# Mutating a nanobody against an ArsR-type protein

Target, a bacterial ArsR-type helix-turn-helix protein: MDALAIFKALSNPTRLQIMEWLKYPSRFFDENSYTQQGLGFGVGICVGDIQRRSGLAQSVISAYLQAMKEAGLLESERIGKGTYYRRNEAVIDEFRKFISDDL

Starting nanobody: QVQLQESGGGLVQAGGSLRLSCAASGTKVRKNEVGWYRQAPGKEREFVAAIFVLGSTDYADSVKGRFTISRDNAKNTVYLQMNSLKPEDTAVYYCAVDEGGRFDPDEYNYWGQGTQVTVSS

A model of the two together, with the target as the first chain:
């Protein structure tokens, strides 16, 4: 767990909101298209859905998601033509303990 | 003790607007999920809108594009701006707070007494 990388990745309003959206995917995304492909939200949320909710350009959202993945906050999986992002709960739990115990 | 006080309800013609307020005491709206629910006579209480800790919002499909939830952390108050009102929006509107996740994940743990909204055609 790289705490400075995590702080840098979260120092942006949209990247913070992405963490909140991915914490509660059924509140912020429509599962119907996922179930039609034989998927659930467990695989993560595709880049296109994250981009549409953000209202930002796809290149901006792709860069944000890659930075958050490189910090360890997110995991990604390529399924067919889409890339799906989900929270890395193990790293987030380590970060929570770091804040609680070491700061 | 946590208390929620709704205000801003009333009688309005279809197509009109109202702004509901939920003033909180004993808890901070910036630290909790805060939602609006409504209940029409003879119907179950239904979700309307919520605002989350980091500012994300969620809306029932029936109100998307017409209703906007917001909060003012300095006044410890959550608002529901209701535009393009329809007779189907007639209900008692309740503010609710989910404090700390100590309760059933499908239920908020504190509720206001409600404010009546009546939309005439």
């Amino acid at each position: 767990m790289d705490a400075l990388a995590i702080f840098k990745a979260l120092s942006n309003p949209t990247r913070l909101q992405i963490m909140e959206w991915l914490k509660y995917p059924s509140r912020f995304f429509d599962e119907n298209s996922y179930t039609q492909q034989g998927l659930g939200f467990g695989v993560g949320i595709c880049v296109g859905d994250i981009q549409r909710r953000s209202g930002l350009a796809q290149s901006v959202i792709s860069a944000y998601l890659q930075a958050m993945k490189e910090a360890g906050l997110l995991e990604s999986e390529r399924i067919g033509k889409g890339t799906y992002y989900r929270r890395n709960e193990a790293v987030i739990d380590e970060f929570r303990k770091f804040i609680s115990d070491d700061l | 003790q946590v208390q929620l006080q709704e205000s801003g309800g009333g009688l309005v013609q279809a197509g009109g607007s109202l702004r509901l307020s939920c003033a909180a005491s004993g808890t901070k709206v910036r630290k909790n999920e805060v939602g609006w629910y409504r209940q029409a006579p003879g119907k179950e209480r239904e979700f309307v809108a919520a605002i989350f800790v980091l500012g994300s919002t969620d809306y029932a499909d029936s109100v998307k594009g017409r209703f906007t939830i917001s909060r003012d952390n300095a006044k410890n108050t959550v608002y529901l701006q209701m535009n393009s009102l329809k007779p189907e929006d007639t209900a008692v509107y309740y503010c609710a707070v989910d404090e700390g996740g100590r309760f059933d994940p499908d239920e908020y743990n504190y509720w206001g007494q409600g404010t009546q909204v009546t939309v005439s055609s």

The target site comprises helical residues L16, Q17, E20, W21, R27, F28 and R53, plus Y24 in a loop. Numbering runs sequentially along each chain, and all mutations are in the nanobody. Structures and binding effects are computed, not measured, so they may be mistaken.

## V53P+S56A

Q: In CDR2, V53's backbone hydrogen-bonds to target E20. S56 hydrogen-bonds to target E20 and W21 and rests against E20 and F28. What do proline and alanine do here?

A: Predicted affinity rises, and this variant becomes the current lead. P53 only grazes E20. A56 gives up the hydroxyl's bonds but keeps the packing and a backbone bond to E20. Proline may stiffen the loop, or alanine may sit better beside F28.

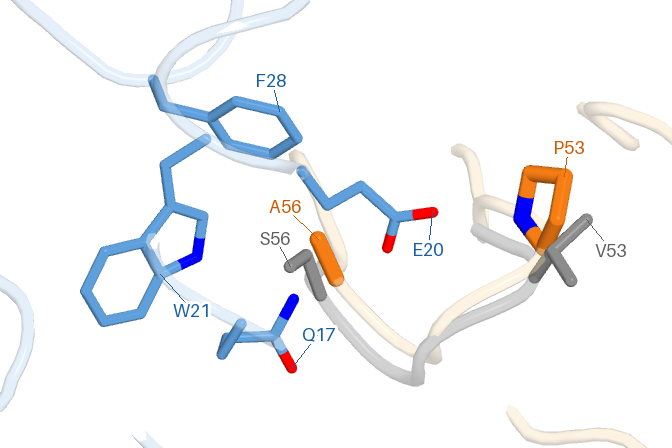
V53P+S56A near target Q17, E20, W21 and F28, with old side chains gray, new ones orange and target residues blue. Each close-up shows one of several predicted models, with close polar atoms joined by dashes; the description keeps to bonds found in a majority of the models.

## E33R+L54V+T57I

Q: E33 in CDR1 forms a salt bridge with target R27. L54 lies against target E20 and bonds to it through its backbone, while T57 brushes target F28 and R53. How does this variant fare?

A: The predicted effect is strongly negative, with no reliable binding pose. Arginine at 33 probably turns attraction to R27 into repulsion, though the other mutations may contribute.

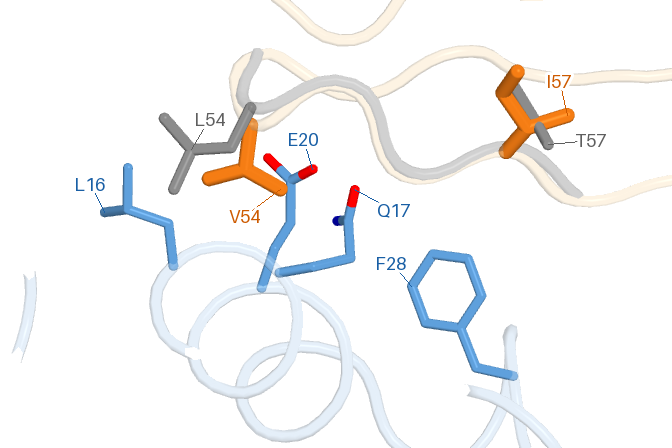
L54V+T57I overlaid on the earlier pose, near target L16, Q17, E20 and F28.

## F52Y+D58N

Q: In CDR2, F52 nestles against target E20, Y24, R27 and F28, and D58 makes a salt bridge with R27. What follows from adding a hydroxyl and removing a charge?

A: The variant is predicted to bind worse. Y52 keeps the same neighbours, while N58 hydrogen-bonds to target R53 and the backbone of R27. These bonds may not repay the lost salt bridge.

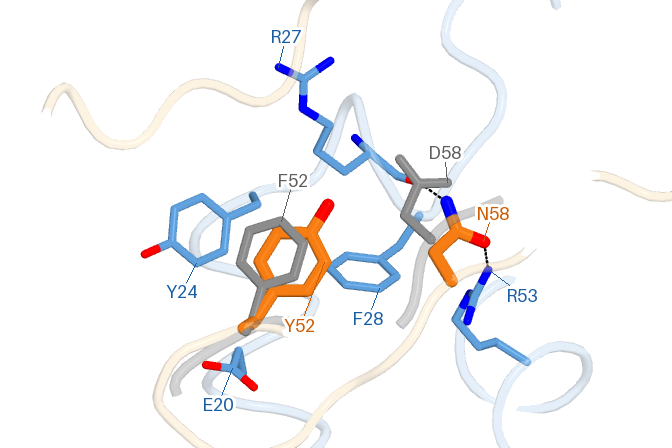
F52Y+D58N with target E20, Y24, R27, F28 and R53.

## A50E+L54N

Q: A50 lightly touches target R27, and L54 has packing and a backbone bond with target E20. What happens when both CDR2 residues turn polar?

A: Predicted affinity falls sharply, and the complex cannot be modelled with confidence. Glutamate could pair with R27 but may not fit in alanine's space, and asparagine lacks leucine's nonpolar surface.

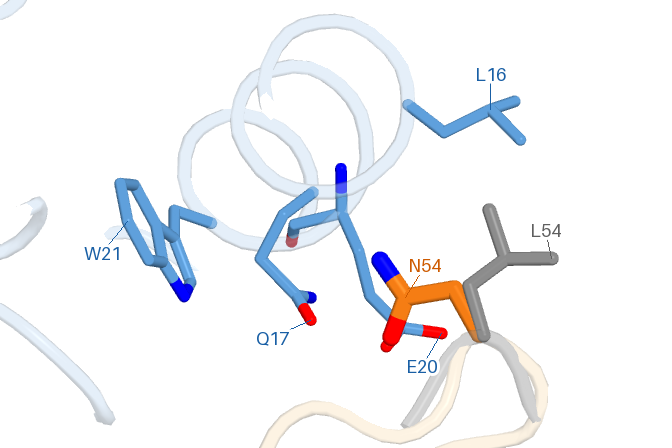
L54N overlaid on the earlier pose, near target L16, Q17, E20 and W21.

## E33D+G55T+Y108F

Q: E33 pairs with target R27, G55's backbone bonds to target E20, and Y108 in CDR3 skims R27. What is the effect of this trio?

A: It is expected to hurt badly, and no dependable pose emerges. The shorter aspartate may fall short of R27, and branched threonine may distort a turn that suits glycine.

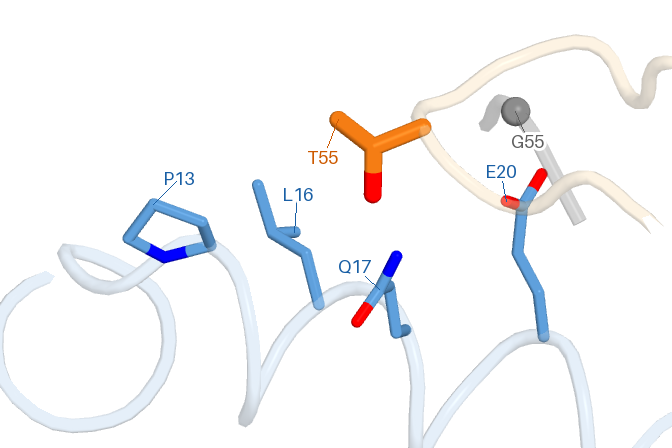
G55T near target P13, L16, Q17 and E20.

## P53R+F103Y+Y108K

Q: Binder P53 grazes target E20, Y108 grazes target R27, and F103 in CDR3 has no lasting contact. How do these replacements perform?

A: They are predicted to be very harmful. The new arginine's backbone bonds to E20, Y103 leans on R27, K108 makes no stable contact, and binder D58 now meets target F28. These contacts do not explain the drop.

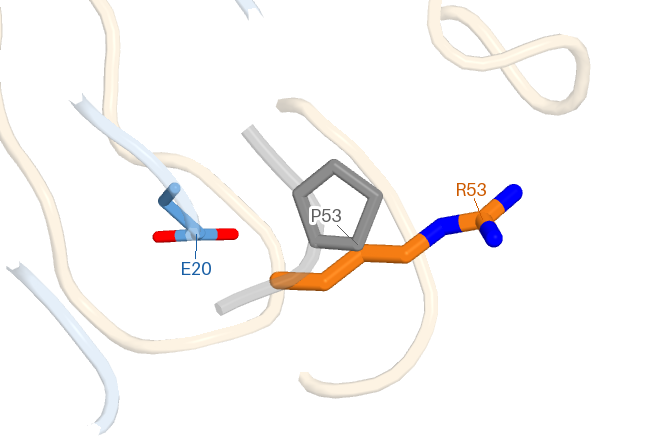
P53R beside target E20.

## G101H+F103G+Y108D

Q: In CDR3, neither G101 nor F103 holds the target, and Y108 only brushes target R27. What does redistributing the loop's rings do?

A: The predicted effect is positive, making this the current lead. H101 lies against target Y24 and hydrogen-bonds to it, while G103 and D108 make no lasting contact. Histidine's polar ring suits a tyrosine partner and is the likeliest contributor, although it is not tested alone.

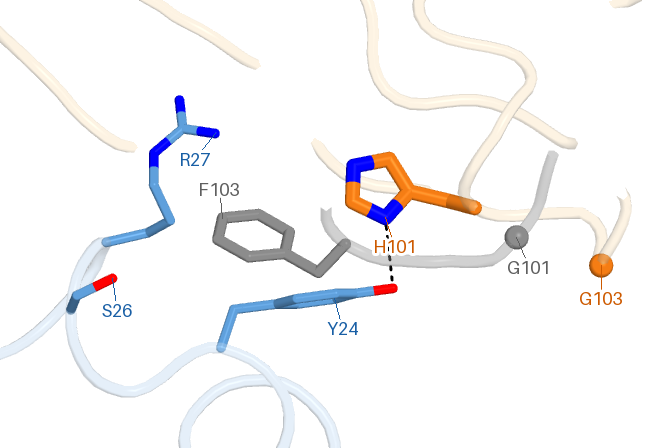
G101H+F103G near target Y24, S26 and R27.

## F52I+T57L

Q: F52 sits among target E20, Y24, R27 and F28, and T57's backbone bonds to target R53. What happens with aliphatic side chains at both positions?

A: The variant is predicted to bind far worse, and its placement is uncertain. Isoleucine probably cannot replace a flat ring against this aromatic and arginine surface, though T57L may share the cost.

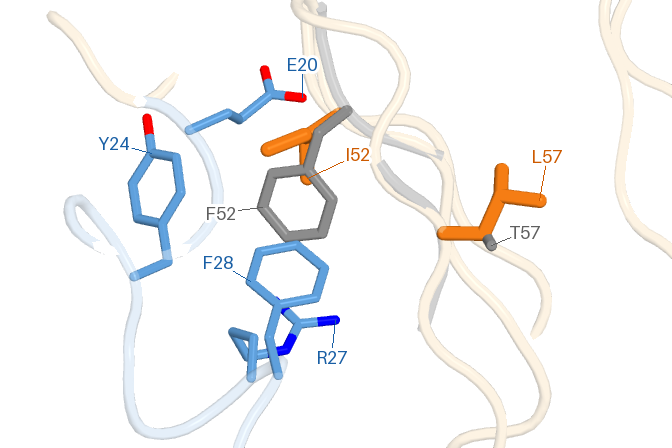
F52I+T57L overlaid on the earlier pose, near target E20, Y24, R27 and F28.

## F52Y+A56Q+H101M

Q: F52 touches target E20, Y24, R27 and F28, A56 tucks against E20 and F28, and H101 engages Y24. Where do these three mutations take predicted affinity?

A: It falls steeply, with no trustworthy pose. F52Y retains a pose earlier, so suspicion rests more on glutamine crowding position 56 or methionine giving up histidine's bond to Y24.

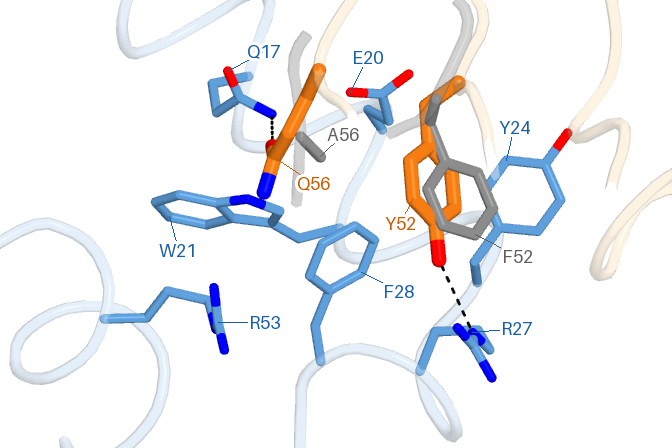
F52Y+A56Q near target Q17, E20, W21, Y24, R27, F28 and R53.

## P105R+D108Y+N109D

Q: None of these CDR3 residues makes a lasting target contact. What comes of adding arginine, restoring tyrosine and moving the acid along?

A: The combination is expected to help and becomes the current lead. R105 lies against target R27 despite their like charges, Y108 grazes R27, and D109 has no stable contact. Backbone bonds also appear from H101 to target Y24 and from G103 to R27. Removing proline may let the loop settle closer, and arginines can stack their flat ends.

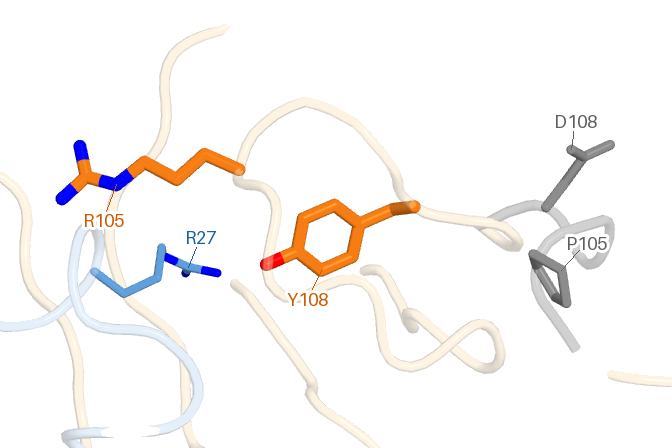
P105R+D108Y near target R27, with the old binder overlaid on the new pose.

## E33W+L54W+Y108V

Q: E33 pairs with target R27, which Y108 skims. L54 rests on target L16 and E20, with backbone bonds to Q17 and E20. How do two tryptophans and a valine fare?

A: The predicted effect is severely negative, and no convincing pose is found. W33 cannot form the salt bridge, and W54 may be too bulky for leucine's place.

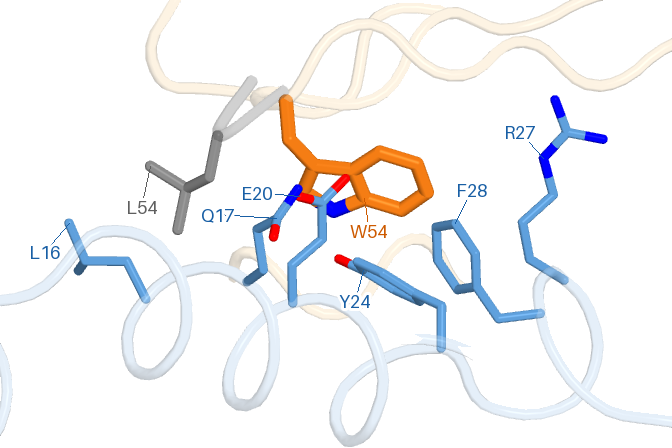
L54W with target L16, Q17, E20, Y24, R27 and F28.

## K31A+T57L+E107N

Q: K31 in CDR1 and E107 in CDR3 have no lasting target contact, while T57's backbone bonds to target R53. What does changing them do?

A: It is predicted to be harmful. L57 keeps its bond, and A31 and N107 remain unengaged. However, binder A56 loses a backbone bond to target Q17 and D58 stops resting on target R27, suggesting a shift in CDR2.

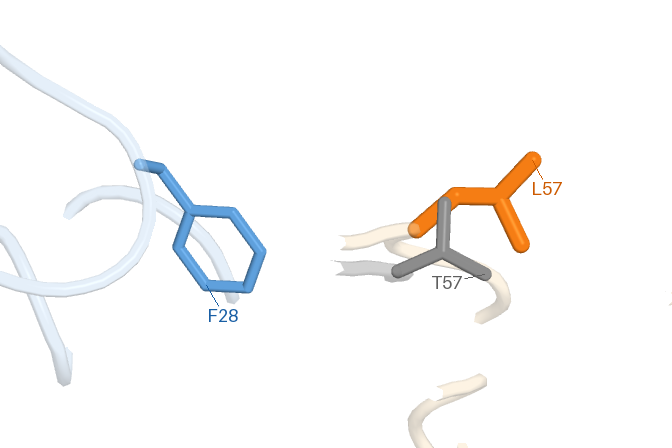
T57L beside target F28.

## K31I+A56S+G100S

Q: K31 and G100 do not engage the target. A56 lies against target E20 and F28, with backbone bonds to Q17 and E20. What happens when serine returns alongside two other mutations?

A: Predicted affinity falls. S56 regains side-chain bonds to target E20 and W21 but lacks the Q17 bond, while I31 and S100 add no stable contact. With the first variant, this hints that alanine suits position 56 better, though neither comparison isolates it.

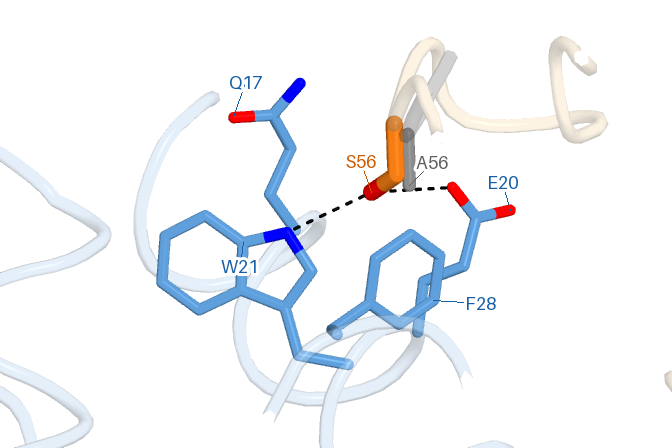
A56S with target Q17, E20, W21 and F28.

## T57V+G103K+Y108F

Q: T57 and G103 bond through their backbones to target R53 and R27 respectively, and Y108 brushes R27. What is the result of these swaps?

A: The variant is predicted to bind much worse. Both bonds vanish: V57 merely grazes target F28 and R53, and K103 and F108 hold nothing. Binder D58 loses its packing on R27, and H101 its backbone bond to target Y24. Lysine may disturb a loop shape that glycine allows.

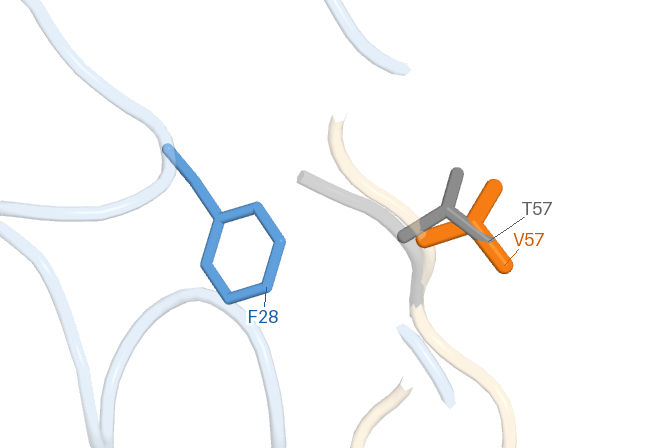
T57V beside target F28.

## F52Q+R102M

Q: F52 contacts target E20, Y24, R27 and F28, while R102 in CDR3 just reaches Y24. How do glutamine and methionine do?

A: They are expected to hurt greatly, leaving the pose unresolved. Losing the ring at 52 is the likelier cause, since R102 has so little contact.

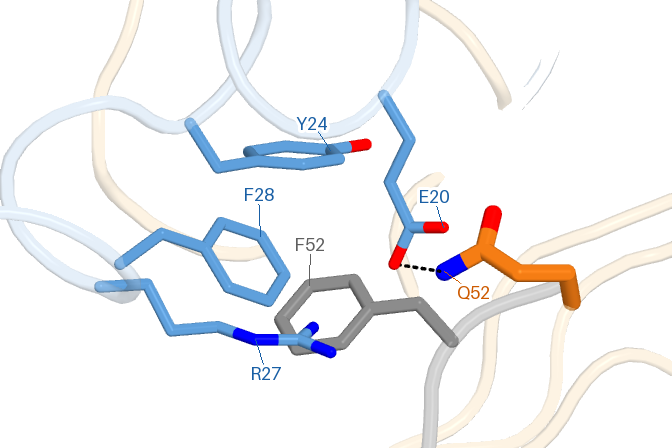
F52Q among target E20, Y24, R27 and F28.

## G55L+R105W

Q: G55's backbone bonds to target E20, and R105 rests against target R27, a like charge. What do large hydrophobic residues do here?

A: Predicted affinity falls a long way. L55 keeps its bond, and W105 lies against target Y24 instead of R27. Backbone bonds from A56 to target Q17 and from H101 to Y24 disappear, as does D58's packing on R27. The added bulk may displace both loops.

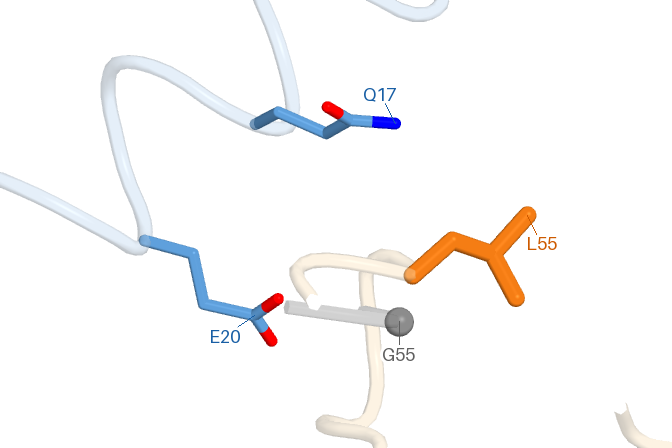
G55L near target Q17 and E20.

## V53P+S56A+G101H+F103G+P105R+N109D

The best design carries these mutations, with Y108 back as it began. It is predicted to bind far better than the start, and its modelled interface is moderately confident.

Final nanobody: QVQLQESGGGLVQAGGSLRLSCAASGTKVRKNEVGWYRQAPGKEREFVAAIFPLGATDYADSVKGRFTISRDNAKNTVYLQMNSLKPEDTAVYYCAVDEGHRGDRDEYDYWGQGTQVTVSS

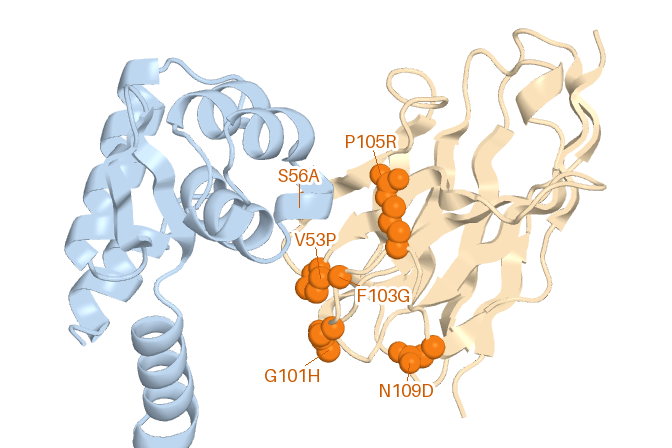
The final complex, with the target pale blue, the binder pale orange and side chains that differ from the start as orange spheres.

## What this target wants

The predictions favor acids at binder positions 33 and 58 to pair with target R27, and phenylalanine at 52 against target E20, Y24, R27 and F28. They favor a compact CDR2, with P53, L54 against target L16, G55 and A56, presenting its backbone to target Q17 and E20, while T57's backbone reaches target R53. In CDR3, they favor histidine at 101 against target Y24, with glycine at 103 and arginine at 105 beside R27.

They disfavor losing either salt bridge, removing the ring at 52, or enlarging positions 55 and 56. Every variant changes several residues, so each single-position preference remains an inference.